The target was subunit 6 of the mitochondrial cytochrome b-c1 complex from Saccharomycetales yeast. Its site was a partly hydrophobic helical surface bordered by a charged loop, and the binder was an antibody Fv, numbered sequentially along each chain.

Target: MREECEKSESCHGYVHHFQECVERVQKEQEEEDYAHKAYKEDCVEEFFHLQHCINDCVAPKLFYKLK

Starting design: VH: QVQLVQSGAEVKKPGSSVKVSCKASGGSDGYYSIGWVRQAPGQGLEWVGSVIVDLGITNYARKFQGRVTITADKSSNIAYMELTSLRFEDTAVYYCARNDLESPNGPPGHVNFALEVWGQGTTVTVSS VL: QSALTQPPSASGSPGQSVTISCTGTYNDIGRYNYVSWYQQHAGKVPKLMIFEVSKRPSGVPDRFSGSKSGNTASLTVSGLQAEDEADYYCSSLTSGIISFVFGGGTKLTVL

Here is the predicted structure of the unmutated complex.
């Protein structure tokens, strides 16, 4: 059920944005001076958006199963 | 109620590899991660890395980057941590722990970033 | 080597209150409210005592409380009891892809 929603038209973009954030953070972590950076990117907001979309997608499918 | 049961103790030689398993029973439909935390004798807790199970996305502490591989099989509910090129200082208890990224007991969409459920630990001893 | 700084020890007598500090950076503590605290008795696995700075899981007594100001989080144990003697670790969500960091731990002794 969650896998269907991850591939859905409404949520696929959020999966992609989270994966792009992952790639950016991994690349940032390779920088020689990374440990000393005052600001370091994270993927918390991208994950919240993904999770919100998935929850909206899953909820209607669960209601049909509770009948 | 989620329970995590880990594989048994391992004795390994320097330069070899170890693969520890973590089997989950129970759990929710939400996203979750399985994290790995180690504790050397007489020392504190040290985060090794984690995997977001359904997405297969891993994140490793910089200290372990290049030596650790964390995987999960959603269908069997087993996560694994493999640590290669073992050294004497890798002697530790290795815990798996579960973070429910969406808490089943909170409001819909509530996110949690804490290690709620811990396995019993797997002692890995690196010895000649 | 730990990213979060805790005092190595703390002590109190039964019935007193003890506060354990946990200091990090903006990236480690100040940015978000995802600090957690773990209790570990000798020879036992860690147990989650506090999450989201100040929330308690079911079954954790309300004499355990947490707070945060700027880049410093605190665990307060009030009404100290002999069973509270353990190691206490703070942990926080830090920069990265949903990454954690731990403090070095505080050994709490009940006198």
């Amino acid at each position: 059920m969650r896998e269907e929603c991850e591939k859905s038209e409404s949520c696929h973009g959020y999966v992609h944005h989270f994966q792009e954030c992952v790639e950016r953070v991994q690349k940032e972590q390779e920088e020689e001076d990374y440990a000393h950076k005052a600001y370091k990117e994270d993927c918390v907001e991208e994950f919240f958006h993904l999770q919100h979309c998935i929850n909206d997608c899953v909820a209607p499918k669960l209601f049909y199963k509770l009948k | 109620q989620v329970q995590l049961v880990q594989s048994g103790a391992e004795v390994k030689k320097p330069g070899s590899s170890v693969k520890v398993s973590c089997k989950a029973s129970g759990g929710s439909d939400g996203y979750y991660s399985i994290g790995w935390v180690r504790q050397a004798p007489g020392q504190g807790l040290e985060w090794v890395g984690s995997v977001i199970v359904d997405l297969g996305i891993t994140n490793y502490a910089r200290k372990f980057q290049g030596r650790v591989t964390i995987t999960a099989d959603k269908s069997s509910n087993i996560a694994y941590m493999e640590l290669t090129s073992l050294r004497f200082e890798d002697t530790a208890v290795y815990y798996c722990a579960r973070n429910d990224l969406e808490s089943p007991n909170g409001p819909p969409g509530h996110v949690n970033f804490a290690l709620e459920v811990w396995g019993q630990g797997t002692t890995v001893t690196v010895s000649s | 080597q730990s990213a979060l700084t805790q005092p190595p020890s703390a002590s109190g007598s039964p019935g007193q209150s003890v506060t354990i500090s946990c200091t990090g950076t903006y990236n480690d503590i100040g940015r978000y409210n995802y600090v957690s605290w773990y209790q570990q008795h000798a020879g036992k696995v860690p147990k989650l005592m506090i999450f989201e700075v100040s929330k308690r899981p079911s079954g954790v007594p309300d004499r355990f409380s947490g707070s945060k100001s700027g880049n410093t989080a605190s665990l307060t144990v009030s009404g100290l009891q002999a069973e509270d003697e353990a190691d206490y670790y703070c942990s926080s969500l830090t920069s990265g892809i949903i990454s954690f960091v731990f403090g070095g731990g505080t050994k709490l002794t009940v006198l």

Nothing was measured in the laboratory: structures and outcomes alike were computed by a prediction model. Each mutant was compared with the parent, the best design up to that point.

With light-chain Tyr34→Phe, predicted affinity stayed about where it was. The tyrosine had rested against target Phe48, whereas phenylalanine only grazed Val44, and heavy-chain Asp54 lost its salt bridge to target Arg2. The hydroxyl appeared dispensable, but the parent was kept.

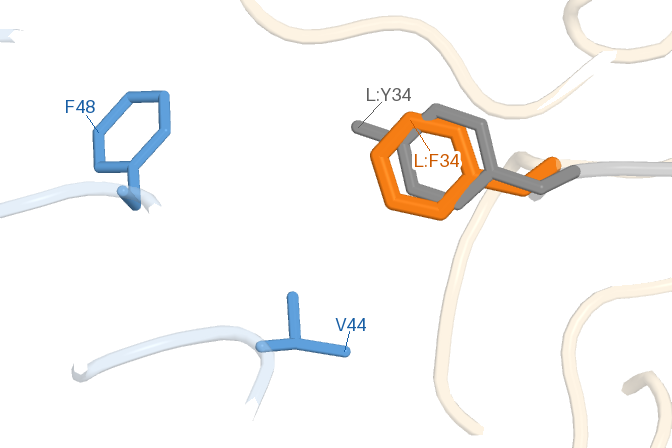
Light-chain Tyr34→Phe with target Val44 and Phe48, showing the old side chain in gray, the new one in orange and the target in blue. Dashes in these pictures mark polar contacts in a single prediction; the discussion ignores those that don't recur across predictions.

Introduced together, heavy-chain Leu55→Pro + Gly109→Pro + light-chain Tyr32→Leu compromised modelled affinity. Neither proline held a lasting contact, so position 55 no longer covered target Phe18, and leucine could not replace the tyrosine's hydrogen bond to target Asp42. The substitutions' separate effects were unresolved.

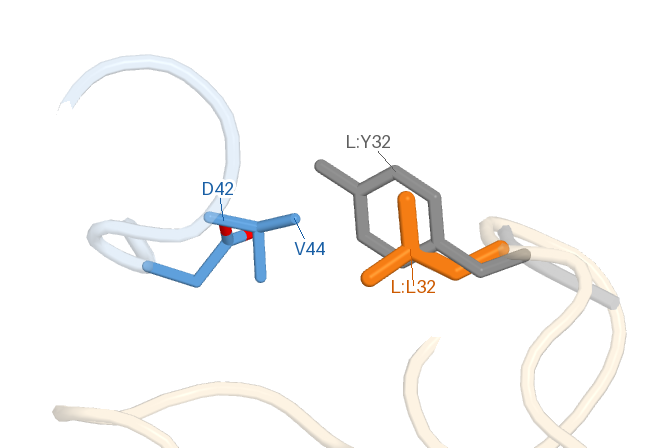
Light-chain Tyr32→Leu with target Asp42 and Val44.

After light-chain Arg31→Phe, predicted affinity was lower. Arginine had lain against target Tyr39, hydrogen-bonded to the Lys40 backbone and formed a salt bridge with Asp42. The replacement could not be placed reliably, but losing both charge and hydrogen-bond donors was a plausible cause.

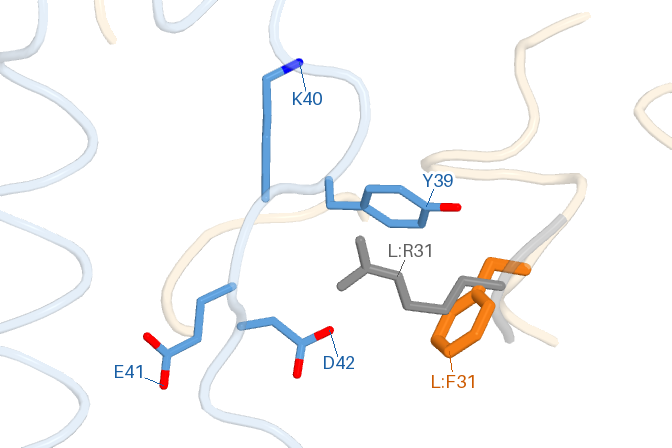
Light-chain Arg31→Phe with target Tyr39, Lys40, Glu41 and Asp42.

Light-chain Ser95→Gly improved computed affinity and gave a new parent. Serine had pressed against target Lys40, while glycine merely brushed Tyr34, Lys40 and Glu41. Light-chain Asn27 gained a hydrogen bond to the target's Lys37 backbone, suggesting that removing the side chain let the loops settle together.

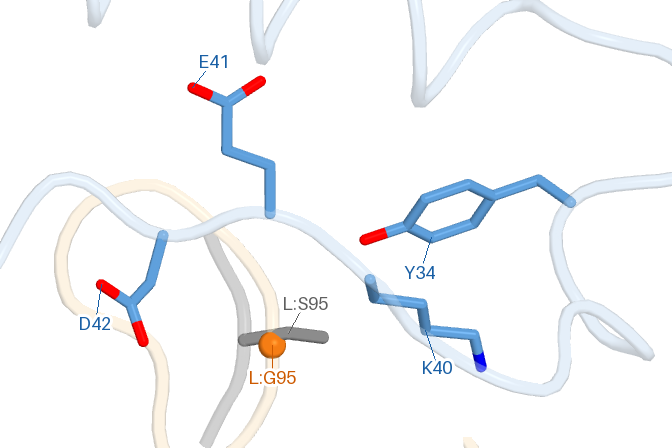
Light-chain Ser95→Gly with target Tyr34, Lys40, Glu41 and Asp42.

With heavy-chain Ile52→Tyr, predicted affinity hardly moved, and the parent stood. The side chain exchanged target Phe18 for Phe47, while gains in packing elsewhere came with lost hydrogen bonds to target Arg2 and Glu31. This aromatic patch seemed to tolerate a ring without rewarding it.

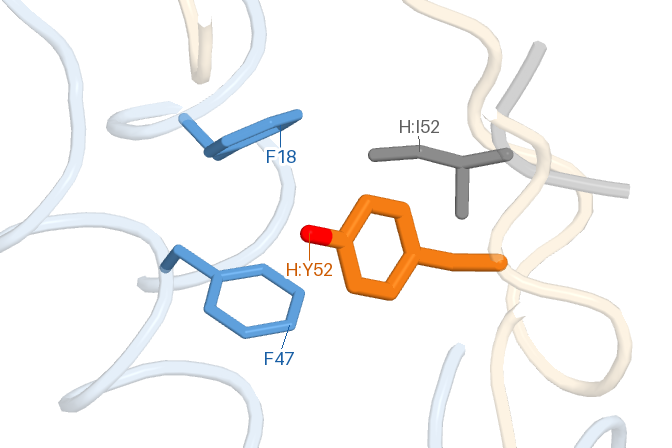
Heavy-chain Ile52→Tyr with target Phe18 and Phe47.

Introduced into the parent, light-chain Gly95→Asp compromised expected affinity. Unlike glycine, aspartate hydrogen-bonded to target Tyr34 and formed a salt bridge with Lys40. However, hydrogen bonds from other binder residues to target Glu31, Lys37 and Gln51 disappeared, so the attractive local pairing probably came at the expense of the wider fit.

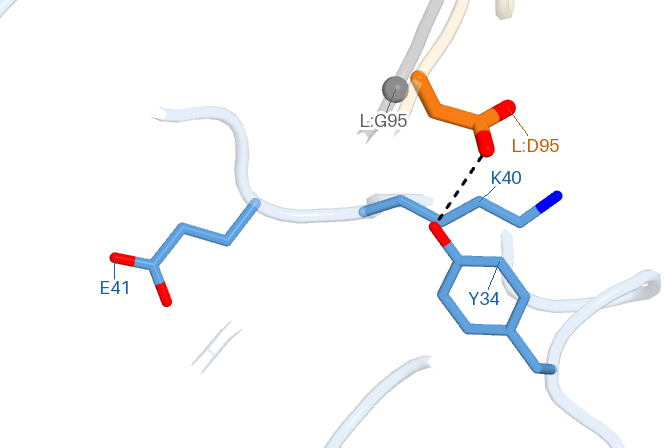
Light-chain Gly95→Asp with target Tyr34, Lys40 and Glu41.

After light-chain Tyr32→His, predicted affinity was higher, and this mutant became the parent. Histidine kept the tyrosine's hydrogen bond and packing with target Asp42 and also met Val44. A smaller polar ring apparently suited a spot where a carboxylate adjoined a hydrophobic side chain.

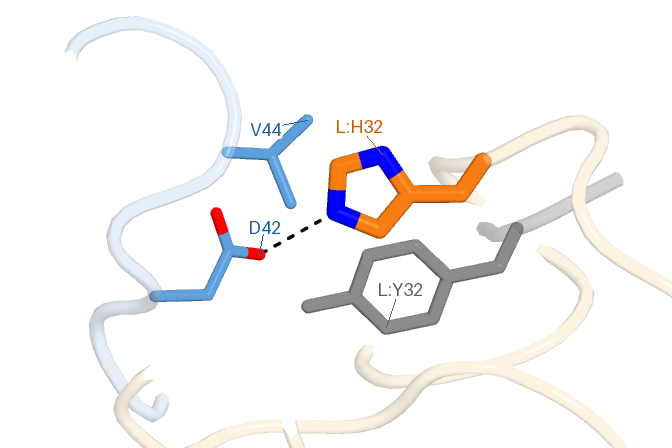
Light-chain Tyr32→His with target Asp42 and Val44.

Heavy-chain Ile52→Leu + Phe113→Val + light-chain Tyr34→Phe improved modelled affinity, and all were carried forward. Leucine stayed on target Phe18. Valine gave up the contact with target Val44, against which light-chain Phe34 now sat more closely than the tyrosine had. Heavy-chain Thr58 and Asn59 gained hydrogen bonds to target Gln26 and Gln29, respectively, although light-chain Gly96 lost its backbone bond to target Glu41. The binder seemed to have reseated, and no single substitution could be credited.

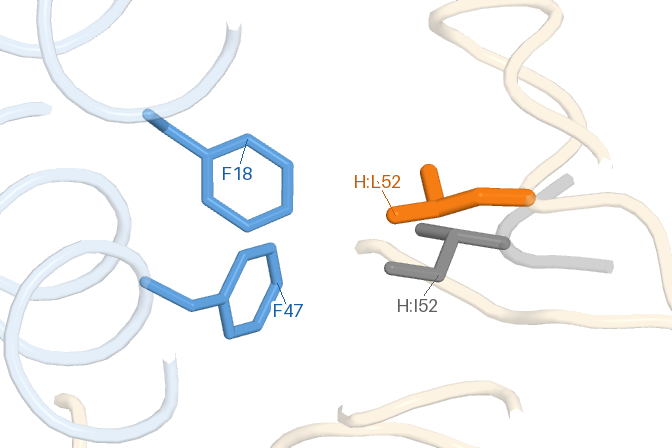
Heavy-chain Ile52→Leu with target Phe18 and Phe47.

With heavy-chain Gly109→Asp + light-chain Gly95→Asn + Ile98→Phe, predicted affinity fell steeply. At position 109, a backbone hydrogen bond to target Gln51 gave way to bonds with His52 and Asn55, beside the like charge of Asp56. The asparagine bonded to target Tyr34, and the phenylalanine reached Phe18 and Phe47. These gains may have displaced the heavy chain, which lost its bonds to target Gln29 and Glu31.

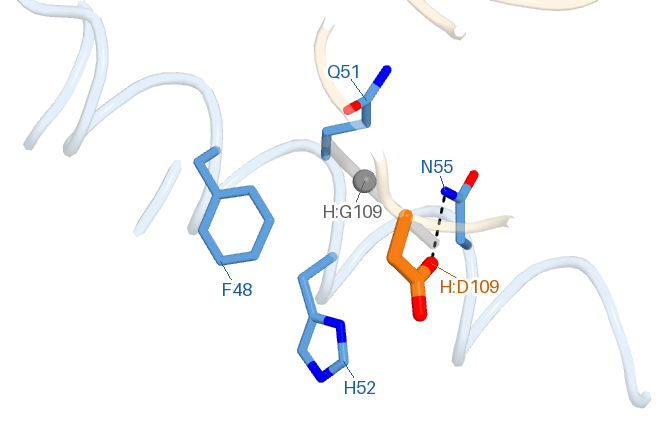
Heavy-chain Gly109→Asp with target Phe48, Gln51, His52 and Asn55.

Light-chain Thr94→Ser essentially conserved computed affinity and was not adopted. Threonine had made no persistent contact and serine only skimmed target Gln29, so the missing methyl group presumably mattered little.

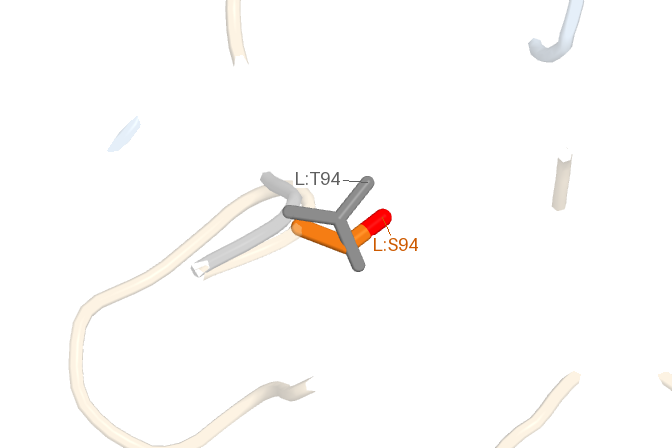
Light-chain Thr94→Ser, with no target residue near enough to draw.

After heavy-chain Gly30→Ala + Gly109→Leu + light-chain Gly95→Asp, predicted affinity was much lower. Alanine, like glycine, scarcely reached target Arg2. Leucine lay against target His52 and Asn55 without the backbone bond to Gln51, while the aspartate leaned on target Tyr34 and bonded through backbone to Gln29. Filling these glycine positions may have crowded the interface, though this mutant could not show which mattered.

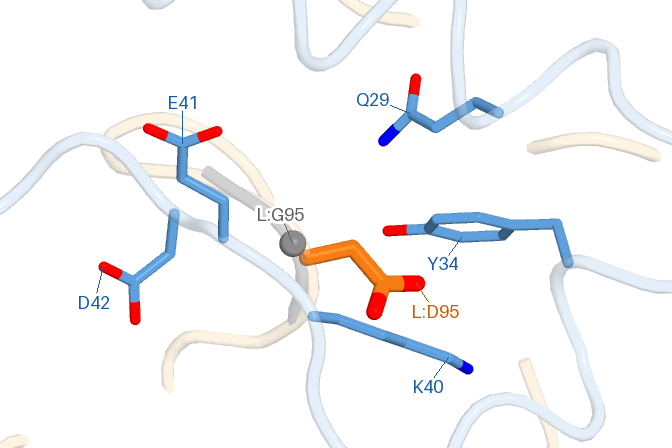
Light-chain Gly95→Asp with target Gln29, Tyr34, Lys40, Glu41 and Asp42.

Light-chain Gly95→Asp alone, on the current parent, severely compromised modelled affinity. Aspartate bonded to target Tyr34 and pressed on Lys40, but heavy-chain Thr58, Asn59 and Arg62 lost hydrogen bonds to target Gln26, Gln29 and Glu31, respectively. This substitution was thus sufficient for a large loss. Together with the serine and asparagine results, it suggested that the position needed room more than polar contacts.

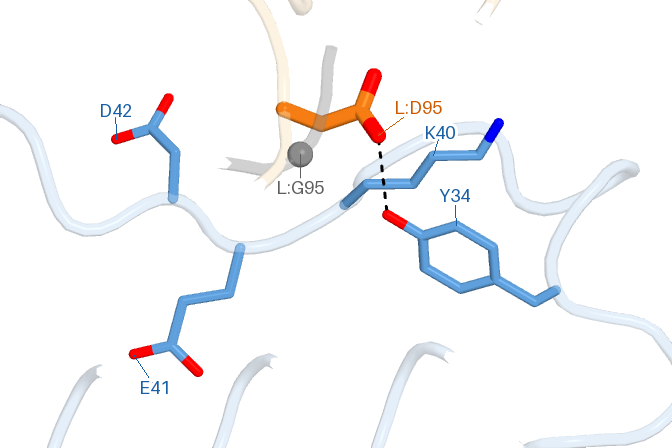
Light-chain Gly95→Asp with target Tyr34, Lys40, Glu41 and Asp42.

With heavy-chain Glu102→Thr, predicted affinity fell. Threonine kept contact with target Gln51 and added Phe47, but lacked the glutamate's hydrogen bond to Asn55. Heavy-chain Leu101 and Gly109 also lost their backbone bonds to target Gln51, implying that the longer side chain had helped hold CDR-H3 against the helix.

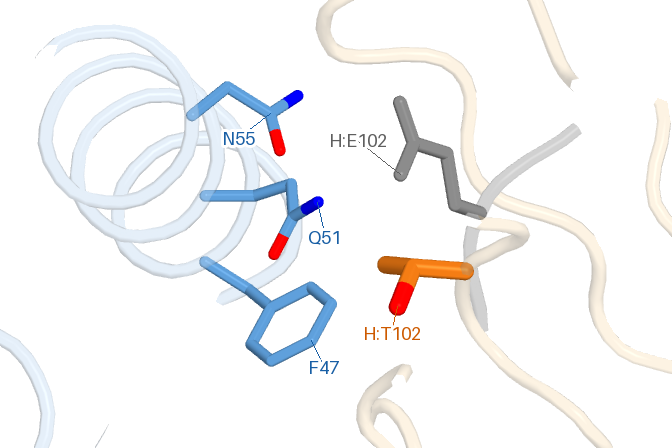
Heavy-chain Glu102→Thr with target Phe47, Gln51 and Asn55.

Introduced together, heavy-chain Gly109→Asp + light-chain Phe34→Gly + Ile97→Phe greatly weakened expected affinity. Position 109 lost its bond to target Gln51, and position 34 no longer covered Val44. The new phenylalanine kept the isoleucine's contacts with target Phe18 and Phe47 but traded Val44 for Cys43. Light-chain His32 also let go of target Asp42, so the damage may have had several sources.

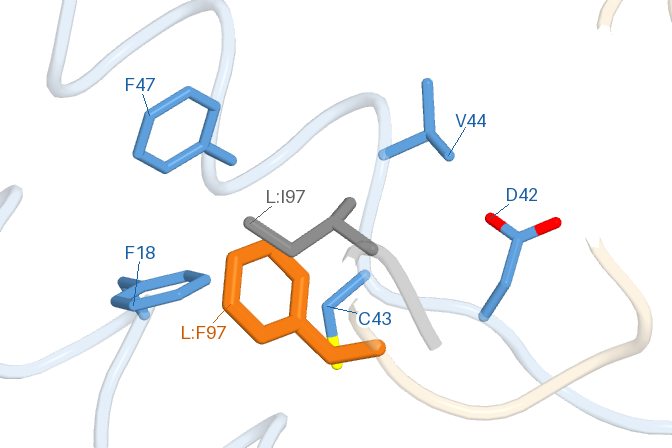
Light-chain Ile97→Phe with target Phe18, Asp42, Cys43, Val44 and Phe47.

After heavy-chain Leu101→Gln + light-chain Asn27→Phe + His32→Arg, predicted affinity was far lower. Glutamine stayed on target Phe47 but lost the backbone bond to Gln51. Phenylalanine lay along the target loop, unable to reproduce the asparagine's hydrogen bonds to the backbone of Lys37, Ala38 and Lys40. Arginine formed salt bridges with target Asp42 and Glu45, which apparently did not compensate, although no substitution was isolated.

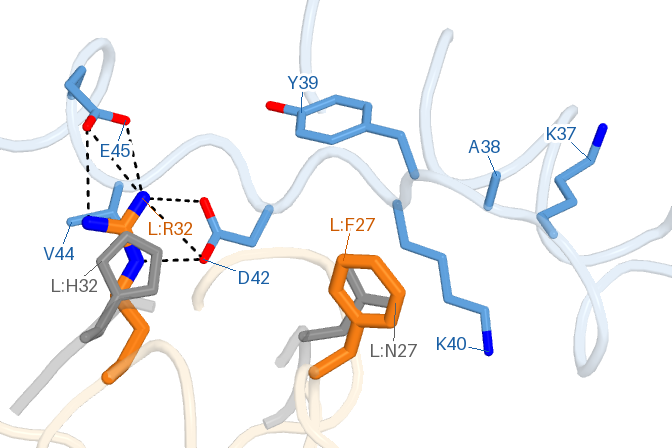
Light-chain Asn27→Phe + His32→Arg with target Lys37 to Lys40, Asp42, Val44 and Glu45.

Heavy-chain Asn105→Asp left computed affinity largely unaltered, and the parent remained. Neither side chain engaged the target consistently, which probably explained why the added charge was tolerated.

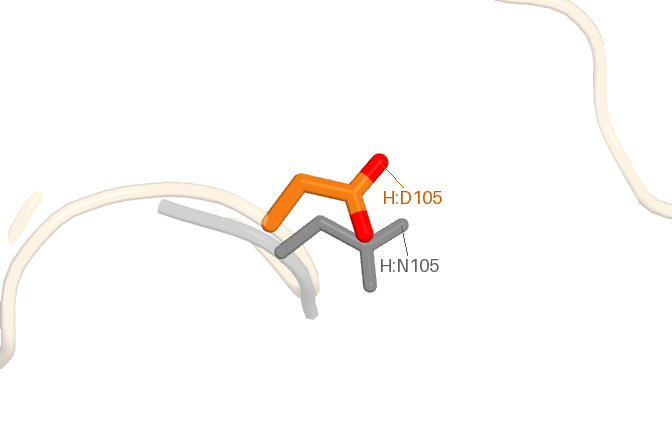
Heavy-chain Asn105→Asp, with no target residue within drawing range.

With light-chain Gly96→Thr, predicted affinity stayed roughly level, and the substitution was not retained. Glycine had only grazed target Asp42, whereas threonine nestled against Val22 and Val25. Light-chain Arg31 lost its hold on target Tyr39 as light-chain Tyr26 moved against it, and the gains and losses may have cancelled.

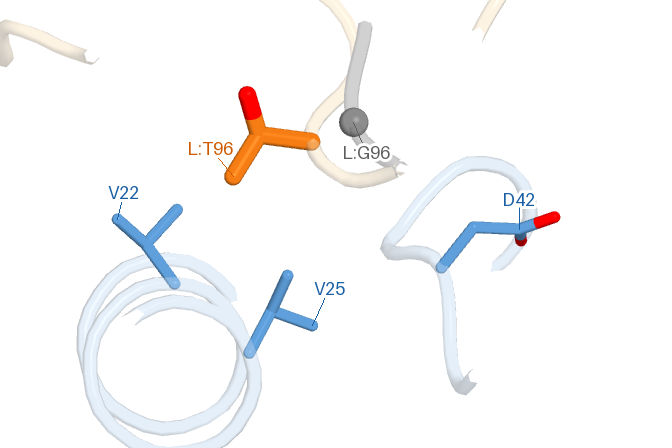
Light-chain Gly96→Thr with target Val22, Val25 and Asp42.

Introduced alone, heavy-chain Gly109→Glu compromised modelled affinity. Glutamate reached target Phe48 and hydrogen-bonded to His52, but the glycine's backbone bond to Gln51 vanished. So did the bonds from heavy-chain Leu101 and Glu102 to target Gln51 and Asn55. Every mutant with a side chain here had fared worse, consistent with CDR-H3 needing a close backbone approach, though only this one tested the position separately.

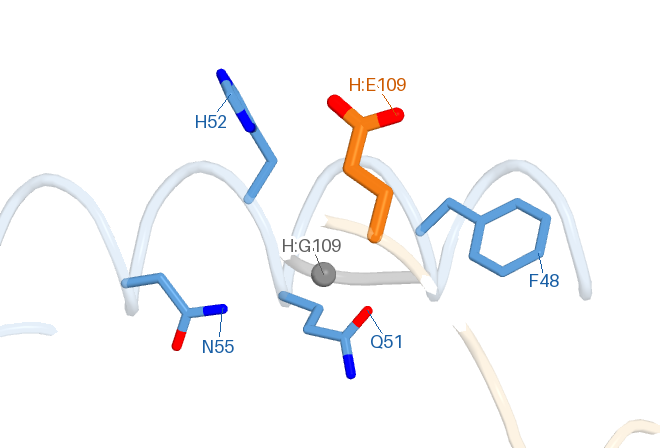
Heavy-chain Gly109→Glu with target Phe48, Gln51, His52 and Asn55.

The best design overall carried heavy-chain Ile52→Leu + Phe113→Val + light-chain Tyr32→His + Tyr34→Phe + Ser95→Gly. Its predicted affinity was far better than that of the starting design, and its interface was modelled with confidence.

Final design: VH: QVQLVQSGAEVKKPGSSVKVSCKASGGSDGYYSIGWVRQAPGQGLEWVGSVLVDLGITNYARKFQGRVTITADKSSNIAYMELTSLRFEDTAVYYCARNDLESPNGPPGHVNVALEVWGQGTTVTVSS VL: QSALTQPPSASGSPGQSVTISCTGTYNDIGRHNFVSWYQQHAGKVPKLMIFEVSKRPSGVPDRFSGSKSGNTASLTVSGLQAEDEADYYCSSLTGGIISFVFGGGTKLTVL

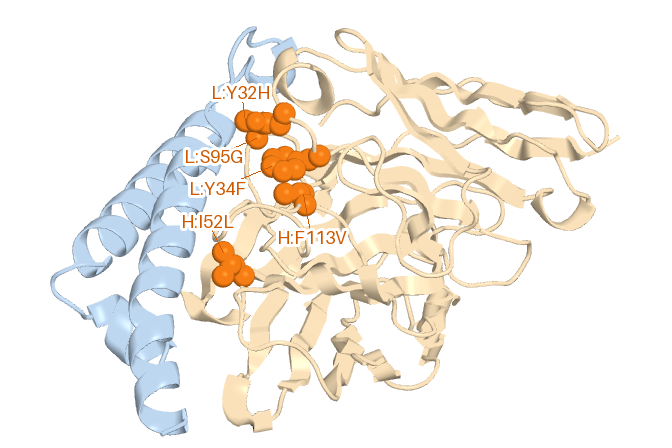
The whole final complex, with the target in pale blue, the binder in pale orange and the side chains that differ from the start as orange spheres.

The predictions favored hydrophobic cover for target Phe18, Val22, Val44, Phe47 and Phe48, supplied mainly by heavy-chain Leu52, Leu55, Ile57, Leu101 and Val111 and light-chain Phe34 and Ile97. Along the target loop from Lys37 to Asp42, they favored hydrogen-bond donors: an amide at light-chain 27, arginine at 31 and a compact polar ring at 32. On the Gln51 and Asn55 side of the target, they preferred glutamate to the shorter threonine at heavy-chain 102, with glycine at 109. Heavy-chain Asp29, Tyr31 and Asp54 held the target's Arg2 and Glu6 end, and heavy-chain Thr58, Asn59 and Arg62 bonded to its Gln26 to Glu31 stretch, though none of these was varied.

The clearest things to avoid were side chains at light-chain 95 and heavy-chain 109, and an aromatic ring in place of light-chain Arg31. The substitutions tried at light-chain 94 and 96 and heavy-chain 105 made little difference. Across the series, the predictions favored preserving the existing hydrogen-bond network over adding a local salt bridge or extra packing that disturbed it.